# Side-chain changes in an antibody Fv directed at Q58766

The target is the protein with UniProt accession Q58766.

Target sequence, whose residues are cited without a prefix: MIIMYAIGIGDNKEEVLKAYEKLKEEGIEVELIDNPKLLVDKLLDGEIDGAVRGSLSSSKVILYLRERIGKFYRASILKNPFTNGIFLLSPVGIDDISEDKNERIKDKIRIIEFASNFLKNYNIKAKVAVLSGGRLGDLGRNKVVDETIYEAEEIVEHFKGNVDIIHNGILIEEYLKDGYNIIIAVDGITGNLIFRCLGLICKIPGYGAVILSDKNVNFIDTSRNANWERYYNAIKFLIGGDFG

Starting Fv, with heavy (H:) and light (L:) chains each numbered sequentially: VH: QVQLVQSGSELKKPGASVKVSCKASGYTFTSYGMNWVRQAPGQGLEWMGWINTRTGDPTYAQGFTGRFVFSLDTSVSTAYLQISSLKAEDTAVYYCARHYQWSYFDYWGQGTLVTVSS VL: DIQLTQSPSFLSASVGDRVTITCRASQGISRYLAWYQQKPGKAPKLLIYAASTLQSGVPSRFSGSGSGTEFTLTISSLQPEDFATYYCQQLYSWPTFGGGTKVEIK

A model of the two together, with the target as the first chain:
Amino acid sequence: MIIMYAIGIGDNKEEVLKAYEKLKEEGIEVELIDNPKLLVDKLLDGEIDGAVRGSLSSSKVILYLRERIGKFYRASILKNPFTNGIFLLSPVGIDDISEDKNERIKDKIRIIEFASNFLKNYNIKAKVAVLSGGRLGDLGRNKVVDETIYEAEEIVEHFKGNVDIIHNGILIEEYLKDGYNIIIAVDGITGNLIFRCLGLICKIPGYGAVILSDKNVNFIDTSRNANWERYYNAIKFLIGGDFG
Amino acid sequence: QVQLVQSGSELKKPGASVKVSCKASGYTFTSYGMNWVRQAPGQGLEWMGWINTRTGDPTYAQGFTGRFVFSLDTSVSTAYLQISSLKAEDTAVYYCARHYQWSYFDYWGQGTLVTVSS
Amino acid sequence: DIQLTQSPSFLSASVGDRVTITCRASQGISRYLAWYQQKPGKAPKLLIYAASTLQSGVPSRFSGSGSGTEFTLTISSLQPEDFATYYCQQLYSWPTFGGGTKVEIK
């Protein structure tokens, strides 16, 4: 049996091809696929062992993946700048969670469950921090901020007793210093912005965005316009990668 | 008021199986994780793993991924440890212990001695 | 796995003595350390969590300190009921226990 991986190739062909050539030099078999539906079908039908979206259109690939497997969420995998570990940031897809309050809470609960299972597969104990727009001392100053605080507290209460989970407000830097490895953003917009600041501006090492689902999907979402190292690192991670 | 009551001691031959029960009372069973801890005669405490009482998902420490199975019956607030293909080296006291947010193990069962001899 | 090294493994002491037991972690664990007391034939009993917080009902002669990689349990004036084996436990990641410290009467 041949272990086979695939990278989606659309725009940004030079960077994808450079990643392909580096992987080939290392003896890693990679198929380049320019058709969004074919990439997803080959992965889900078991013809390939793992896939990176590469430079294919996110809307086409993600839409079709959702048709095939139902609702899922995305989590960016980033290196923790204060420890030698990794953390998951979720949601990072701008449309991953509902605008409706009650459904948004259910979405975040599912994200926590799926992210914890993802880390368990790498023998990593989940330590969950739920972000909000403020601290408990800020209650009563802004209704939108208050809502984020109450939602975070409700999520923590849901898991209380079984899961290592906290809410201490907006203080992401303190969570990372204390080794929390699942960071739940307020919403998909907030999560995406945090990722862009940490990963794209500050250049914290990352491994792409994984699919969080009740299905086992060996798929990494990457930016259409990434450099070749991001595509290369995504494949290396799928192979059973060392985070480090 | 919180109690974890384990089943009685067991004397088994090599190759047999044993199932230790841990019945919880005085709290909402599904709100606290349940751990299993082994202590061989004259030896220290060894964490075997835990089971998420909300989901039923077990996690096994390294070295306990084969013959050891954790399970639940939430209708009677009971956790189980099953050990198959018993070996003499499985002779130990087995404790259940509940945890709260991974801060500490606050309540322990009384322990179940399993003796494996020919 | 995070290794915990307790020292000493064994100590002999008299009633009234000040007793200090140390626990060293193989990596930083912040304050995620608990101490347990175990008497022969009995289940362990929680004494201290979060390195220094005394569990309800535990006598004030017990205290804990430390952070990071070095932790201590202190019994300020040993009592007859304190002869037991003491274990540290980290809960920063998947739990591990120290090897134990047996405290015996001199």

All structures and binding outcomes here are predictions, with no affinity measurements to support them.

## 1. H:S103D/L:S93T

H:S103D/L:S93T, in CDR-H3 and CDR-L3, leaves predicted affinity about level with the starting design, which remains the reference. H:S103 has no steady target contact, whereas the aspartate forms a salt bridge with K125 but also lies against the negatively charged D164. L:T93 turns a marginal contact with K125 into a hydrogen bond from its own backbone. Charge repulsion, with contacts lost at K120, G161 and N162, may offset these gains.

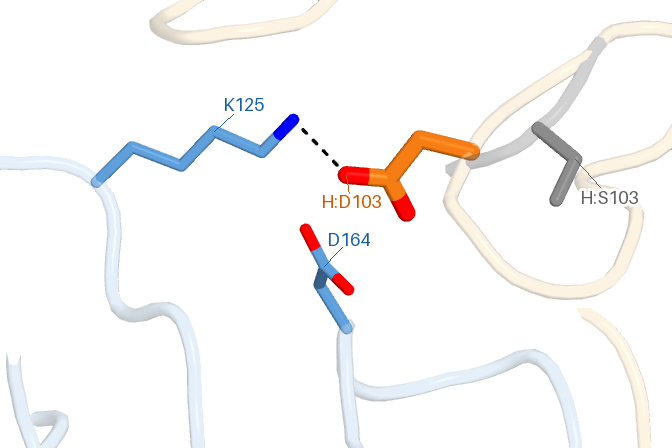
H:S103D is shown with the old side chain in gray, the new one in orange, and target K125 and D164 in blue. Each close-up shows one of several predicted models, with close polar atoms joined by dashes; the text follows the consensus of the predictions, so the two can differ.

## 2. H:Q101T

H:Q101T, in CDR-H3, is computed to be unfavorable. The glutamine shares a main-chain hydrogen bond with G161, while the threonine keeps no steady contact. H:H99 and H:W102 also lose their bonds to the N162 backbone. Threonine branches close to the main chain and may disturb the loop shape that these bonds require.

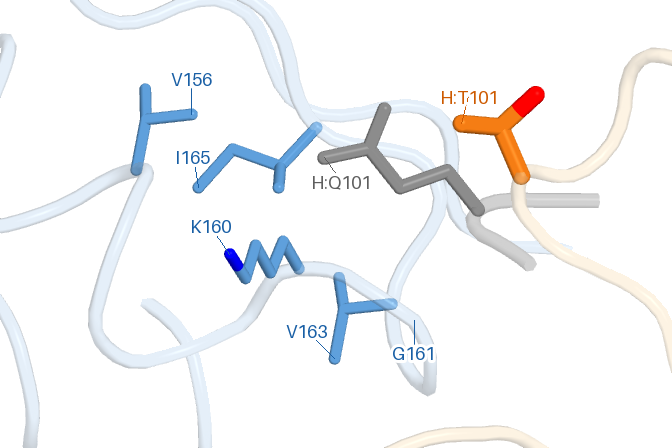
H:Q101T is shown with target V156, K160, G161, V163 and I165.

## 3. H:S31D/H:Q101N/H:S103D/H:Y104A

With H:S31D/H:Q101N/H:S103D/H:Y104A, predicted affinity rises, and this variant becomes the reference. In CDR-H1, where serine only grazes the target, H:D31 rests against K160 and makes a main-chain hydrogen bond with G161. H:N101, unlike threonine, preserves that position's bond to G161, while H:103 and H:104 have no steady contact before or after. H:R54 gains a bond to target H158, and H:W102 loses its packing with V163. An acid beside K160 is chemically reasonable, but the four contributions cannot be separated.

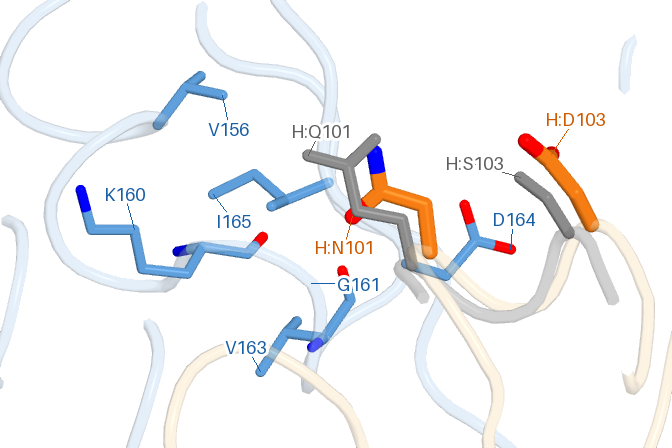
H:Q101N/H:S103D is shown with target V156, K160, G161, V163, D164 and I165.

## 4. H:A104Y/L:L91Y

When H:A104Y/L:L91Y places tyrosines in CDR-H3 and CDR-L3, predicted affinity falls. Neither ring adds a steady contact, and L:91 retains its backbone bond to K125. H:W102 loses its packing against K125 and its bond to N162, and H:D31 loses its bond to G161. These losses appear to outweigh new links from H:N101 to D164 and from H:D103 to K125, perhaps because the added bulk shifts CDR-H3.

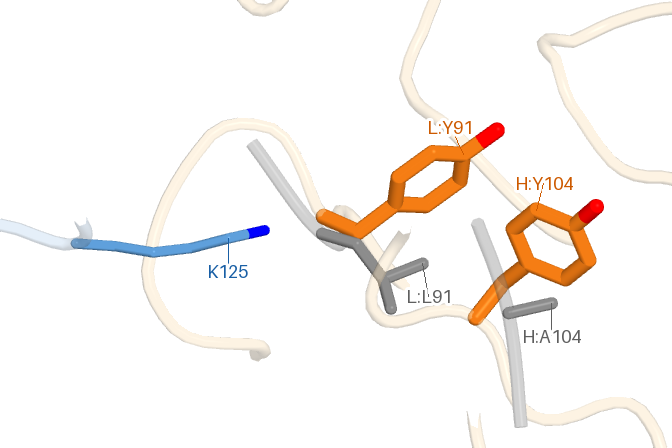
H:A104Y/L:L91Y is shown with target K125.

## 5. H:D103E/L:G28S

H:D103E/L:G28S is computed to be slightly favorable, and both changes enter the reference. Neither the lengthened CDR-H3 acid nor the CDR-L1 serine engages the target steadily, and the same holds for their predecessors. Elsewhere, H:N101 gains a hydrogen bond to the I165 backbone as H:R54 loses its bond to target H158. The small benefit is probably indirect.

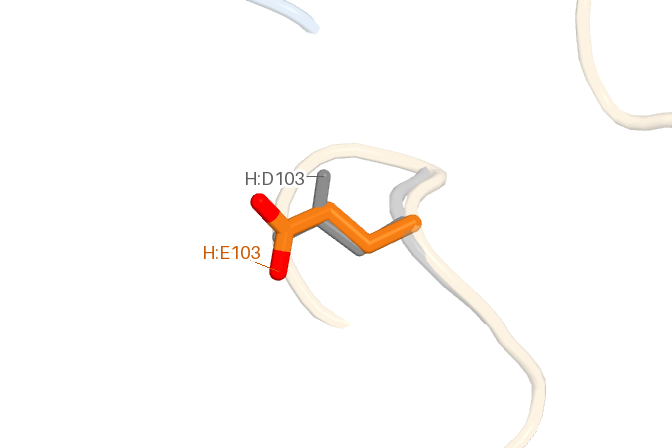
H:D103E is shown, with no target residue close enough to draw.

## 6. H:T59D/L:Y32R/L:W94H

With H:T59D/L:Y32R/L:W94H, predicted affinity decreases sharply. The complex cannot be modelled reliably, so only the old contacts can be read. In the reference, H:T59 of CDR-H2 bonds to K120, and L:Y32 of CDR-L1 lies against K127 and D178 while bonding to Y180. L:W94 of CDR-L3 covers N123, I124 and K125. Replacing two large aromatic groups plausibly removes much of the light chain's support, although no single change can be blamed.

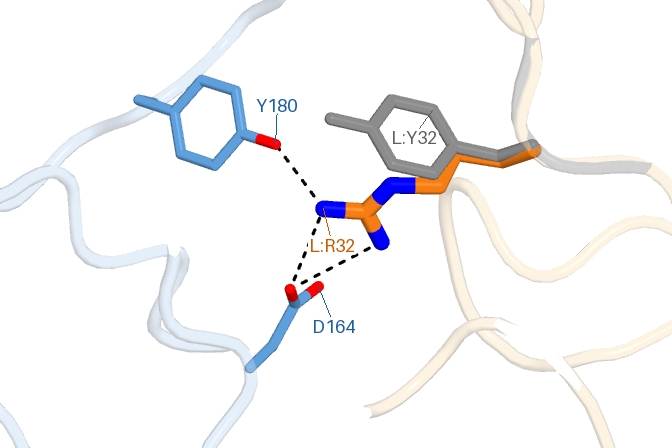
L:Y32R is shown with target D164 and Y180, with the old binder laid onto the new pose.

## 7. H:E103D/H:Y107I/L:S28G

H:E103D/H:Y107I/L:S28G, which reverses variant 5 and alters the end of CDR-H3, is computed to be unfavorable. None of these positions holds a steady target contact before or after. The bond from H:N101 to I165 and the packing of L:Y32 against K127 disappear, while H:D31 gains a main-chain bond with N162. The contacts do not reveal which change is responsible.

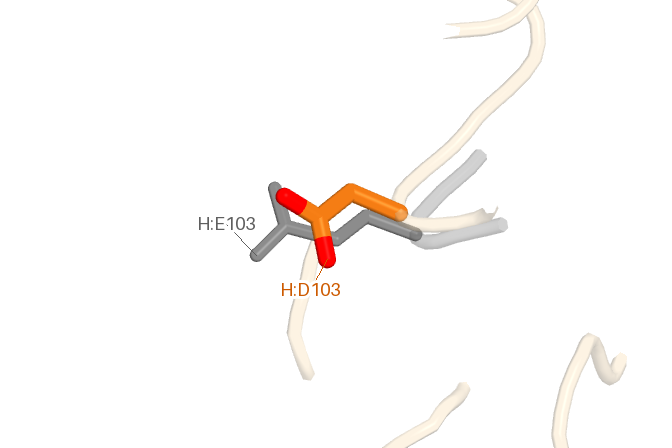
H:E103D is shown, with no target residue within drawing range.

## 8. H:Y32E/L:Y92N/L:W94N

On introducing H:Y32E/L:Y92N/L:W94N, predicted affinity falls steeply. In CDR-L3, L:W94 bonds to N123 and spans N123 to K125, a stretch that the smaller asparagine scarcely reaches. L:N92 exchanges the tyrosine's packing against G179 for a hydrogen bond to K127. H:32 stays peripheral, though heavy-chain bonds around G161 and N162 rearrange. This second large loss involving L:W94 suggests that its broad ring matters, but neither variant isolates it.

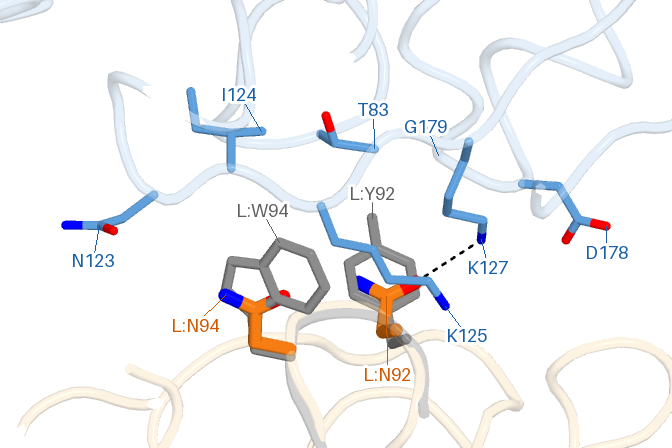
L:Y92N/L:W94N is shown with target T83, N123, I124, K125, K127, D178 and G179.

## 9. H:D31E/H:A104Y/L:S28G/L:A50K

With H:D31E/H:A104Y/L:S28G/L:A50K, predicted affinity increases slightly, and this design replaces variant 5 as the reference. H:D31 has a salt bridge with K160, whereas H:E31 only skims K160, G161 and N162. The other positions, including L:50 in CDR-L2, make no steady contact in either form, so the contacts do not explain the gain. The tolerated return of H:Y104 hints that L:L91Y is the costlier change in variant 4, although the backgrounds differ.

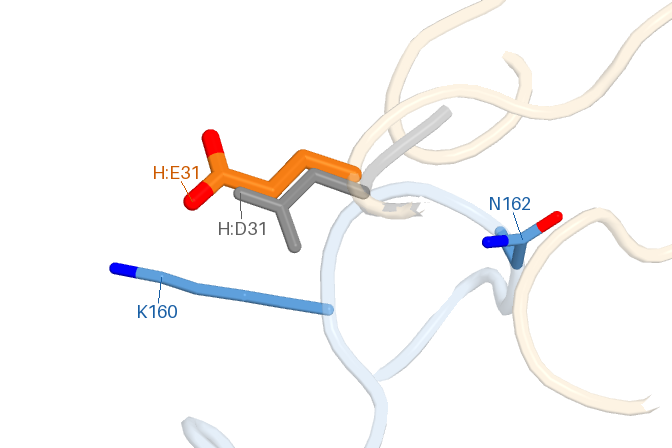
H:D31E is shown with target K160 and N162.

## 10. H:E31D/H:Y100F/L:R31S

H:E31D/H:Y100F/L:R31S is computed to be roughly neutral and is not retained. H:D31 recovers the K160 salt bridge, and H:F100 in CDR-H3 lies against K160 as well as G161, suggesting that this packing needs no hydroxyl. L:31 has no steady contact either way. L:Y32 gains a bond to Y180, but those from H:N101 to I165 and from L:S30 to D178 are lost, which may balance the gains.

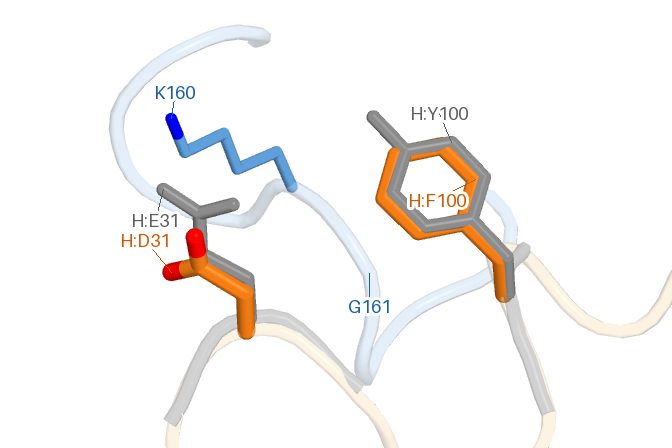
H:E31D/H:Y100F is shown with target K160 and G161.

## 11. H:Y32L/H:G33Q

The CDR-H1 pair H:Y32L/H:G33Q is computed to be strongly unfavorable. No dependable binding geometry emerges. In the reference, both residues brush N162, and the glycine also brushes G161. A glutamine may not fit where glycine allows the target loop to approach, though loss of the tyrosine could also unsettle CDR-H1.

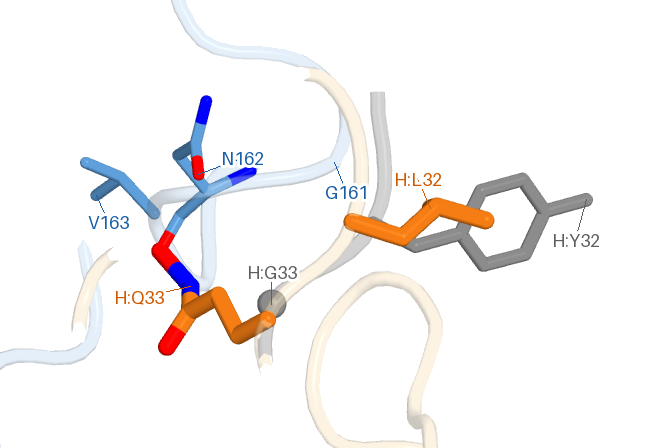
H:Y32L/H:G33Q is shown with target G161, N162 and V163.

## 12. H:E31D/L:G28S/L:R31S

After H:E31D/L:G28S/L:R31S, predicted affinity is essentially unchanged, and the reference stands. H:D31, like the glutamate, makes only glancing contact with K160 to N162, so its salt bridge is not a constant feature of the models. The two CDR-L1 positions stay out of steady contact, and added packing of H:W102 against V163 brings no evident benefit.

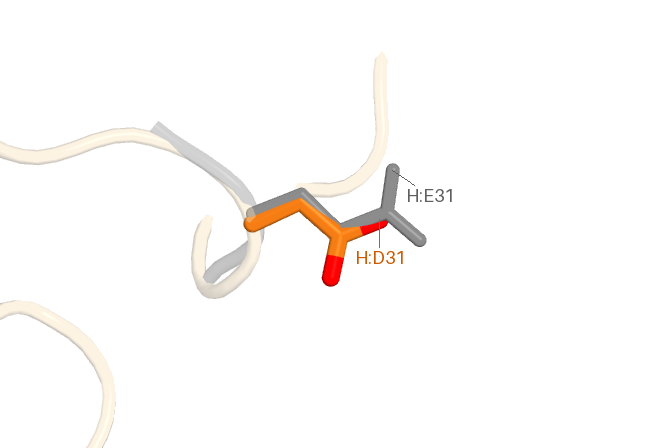
H:E31D is shown, with no target residue near enough to appear.

## 13. H:W50T/H:T59W

H:W50T/H:T59W, in CDR-H2, makes little difference to predicted affinity and is not adopted. H:T50 gives up the tryptophan's packing against N162, while H:W59 still rests on K120 but lacks the threonine's hydrogen bond. Contacts from H:P58 to K120 and from L:W94 to N123 are also lost. New packing of H:N101 against K160 and L:Y92 against K127 may compensate.

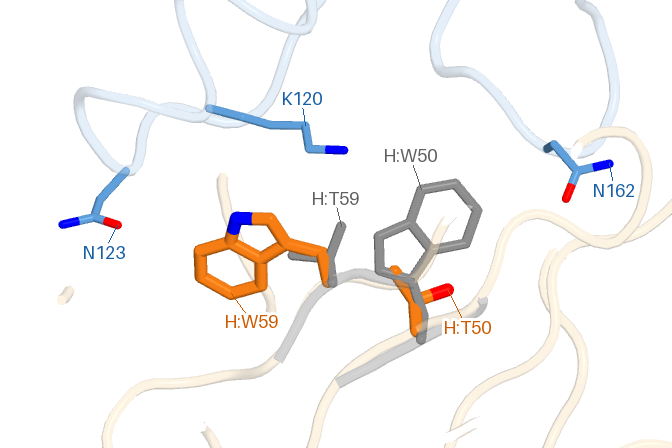
H:W50T/H:T59W is shown with target K120, N123 and N162.

## 14. L:R31S

L:R31S alone is computed to be about neutral, leaving the reference in place. Neither side chain at this CDR-L1 position contacts the target steadily, which fits the indifference to charge also suggested by variants 10 and 12. CDR-H3 gains contacts with K160, G161 and V163 without a clear effect.

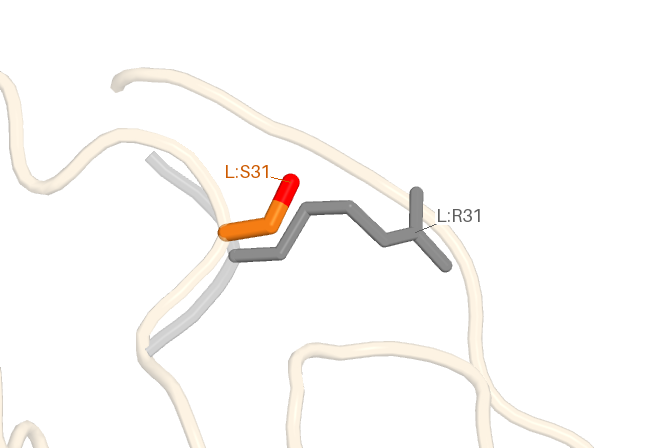
L:R31S is shown, with no target residue close enough to include.

## The resulting design and the target's preferences

The best design overall is variant 9, whose predicted affinity is far above that of the start and whose interface is modelled with confidence. Its net changes are H:S31E/H:Q101N/H:S103E/L:A50K.

Final sequence: VH: QVQLVQSGSELKKPGASVKVSCKASGYTFTEYGMNWVRQAPGQGLEWMGWINTRTGDPTYAQGFTGRFVFSLDTSVSTAYLQISSLKAEDTAVYYCARHYNWEYFDYWGQGTLVTVSS VL: DIQLTQSPSFLSASVGDRVTITCRASQGISRYLAWYQQKPGKAPKLLIYKASTLQSGVPSRFSGSGSGTEFTLTISSLQPEDFATYYCQQLYSWPTFGGGTKVEIK

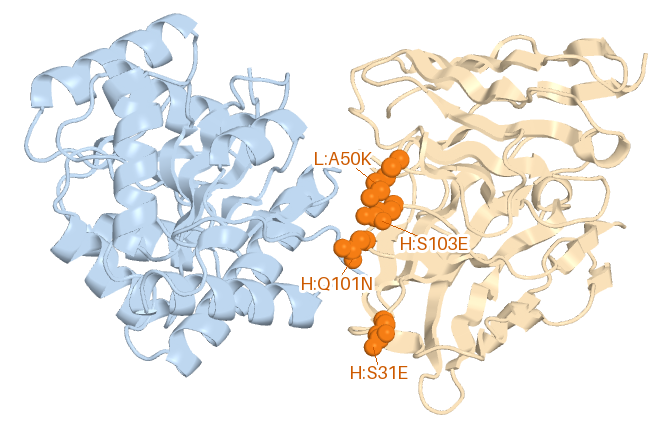
The whole final complex is shown with the target in pale blue, the binder in pale orange, and side chains that differ from the start as orange spheres.

The predictions favor a heavy chain that surrounds G161 and N162 with hydrogen bonds, many involving the main chain. H:T30, H:T53, H:H99, H:N101 and H:W102 supply these, supported by packing from H:N52 and an aromatic ring at H:100. K120 is met by the acidic H:D57 and by H:P58 and H:T59. Large aromatic side chains cover the neighboring surface, with H:W102 on K125 and D164, L:W94 on N123 to K125, L:Y32 on D178 and L:Y92 on G179.

The favored designs combine asparagine at H:101 with acids at H:31 and H:103, although none of these is tested alone and an extra salt bridge does not reliably raise predicted affinity. L:31 tolerates serine, and H:W50T/H:T59W is tolerated as a pair. The predictions argue against threonine at H:101 and, on the evidence of combined changes, against tyrosine at L:91. They weigh most heavily against variants that replace the H:Y32 and H:G33 pair or remove L:W94 together with another light-chain aromatic.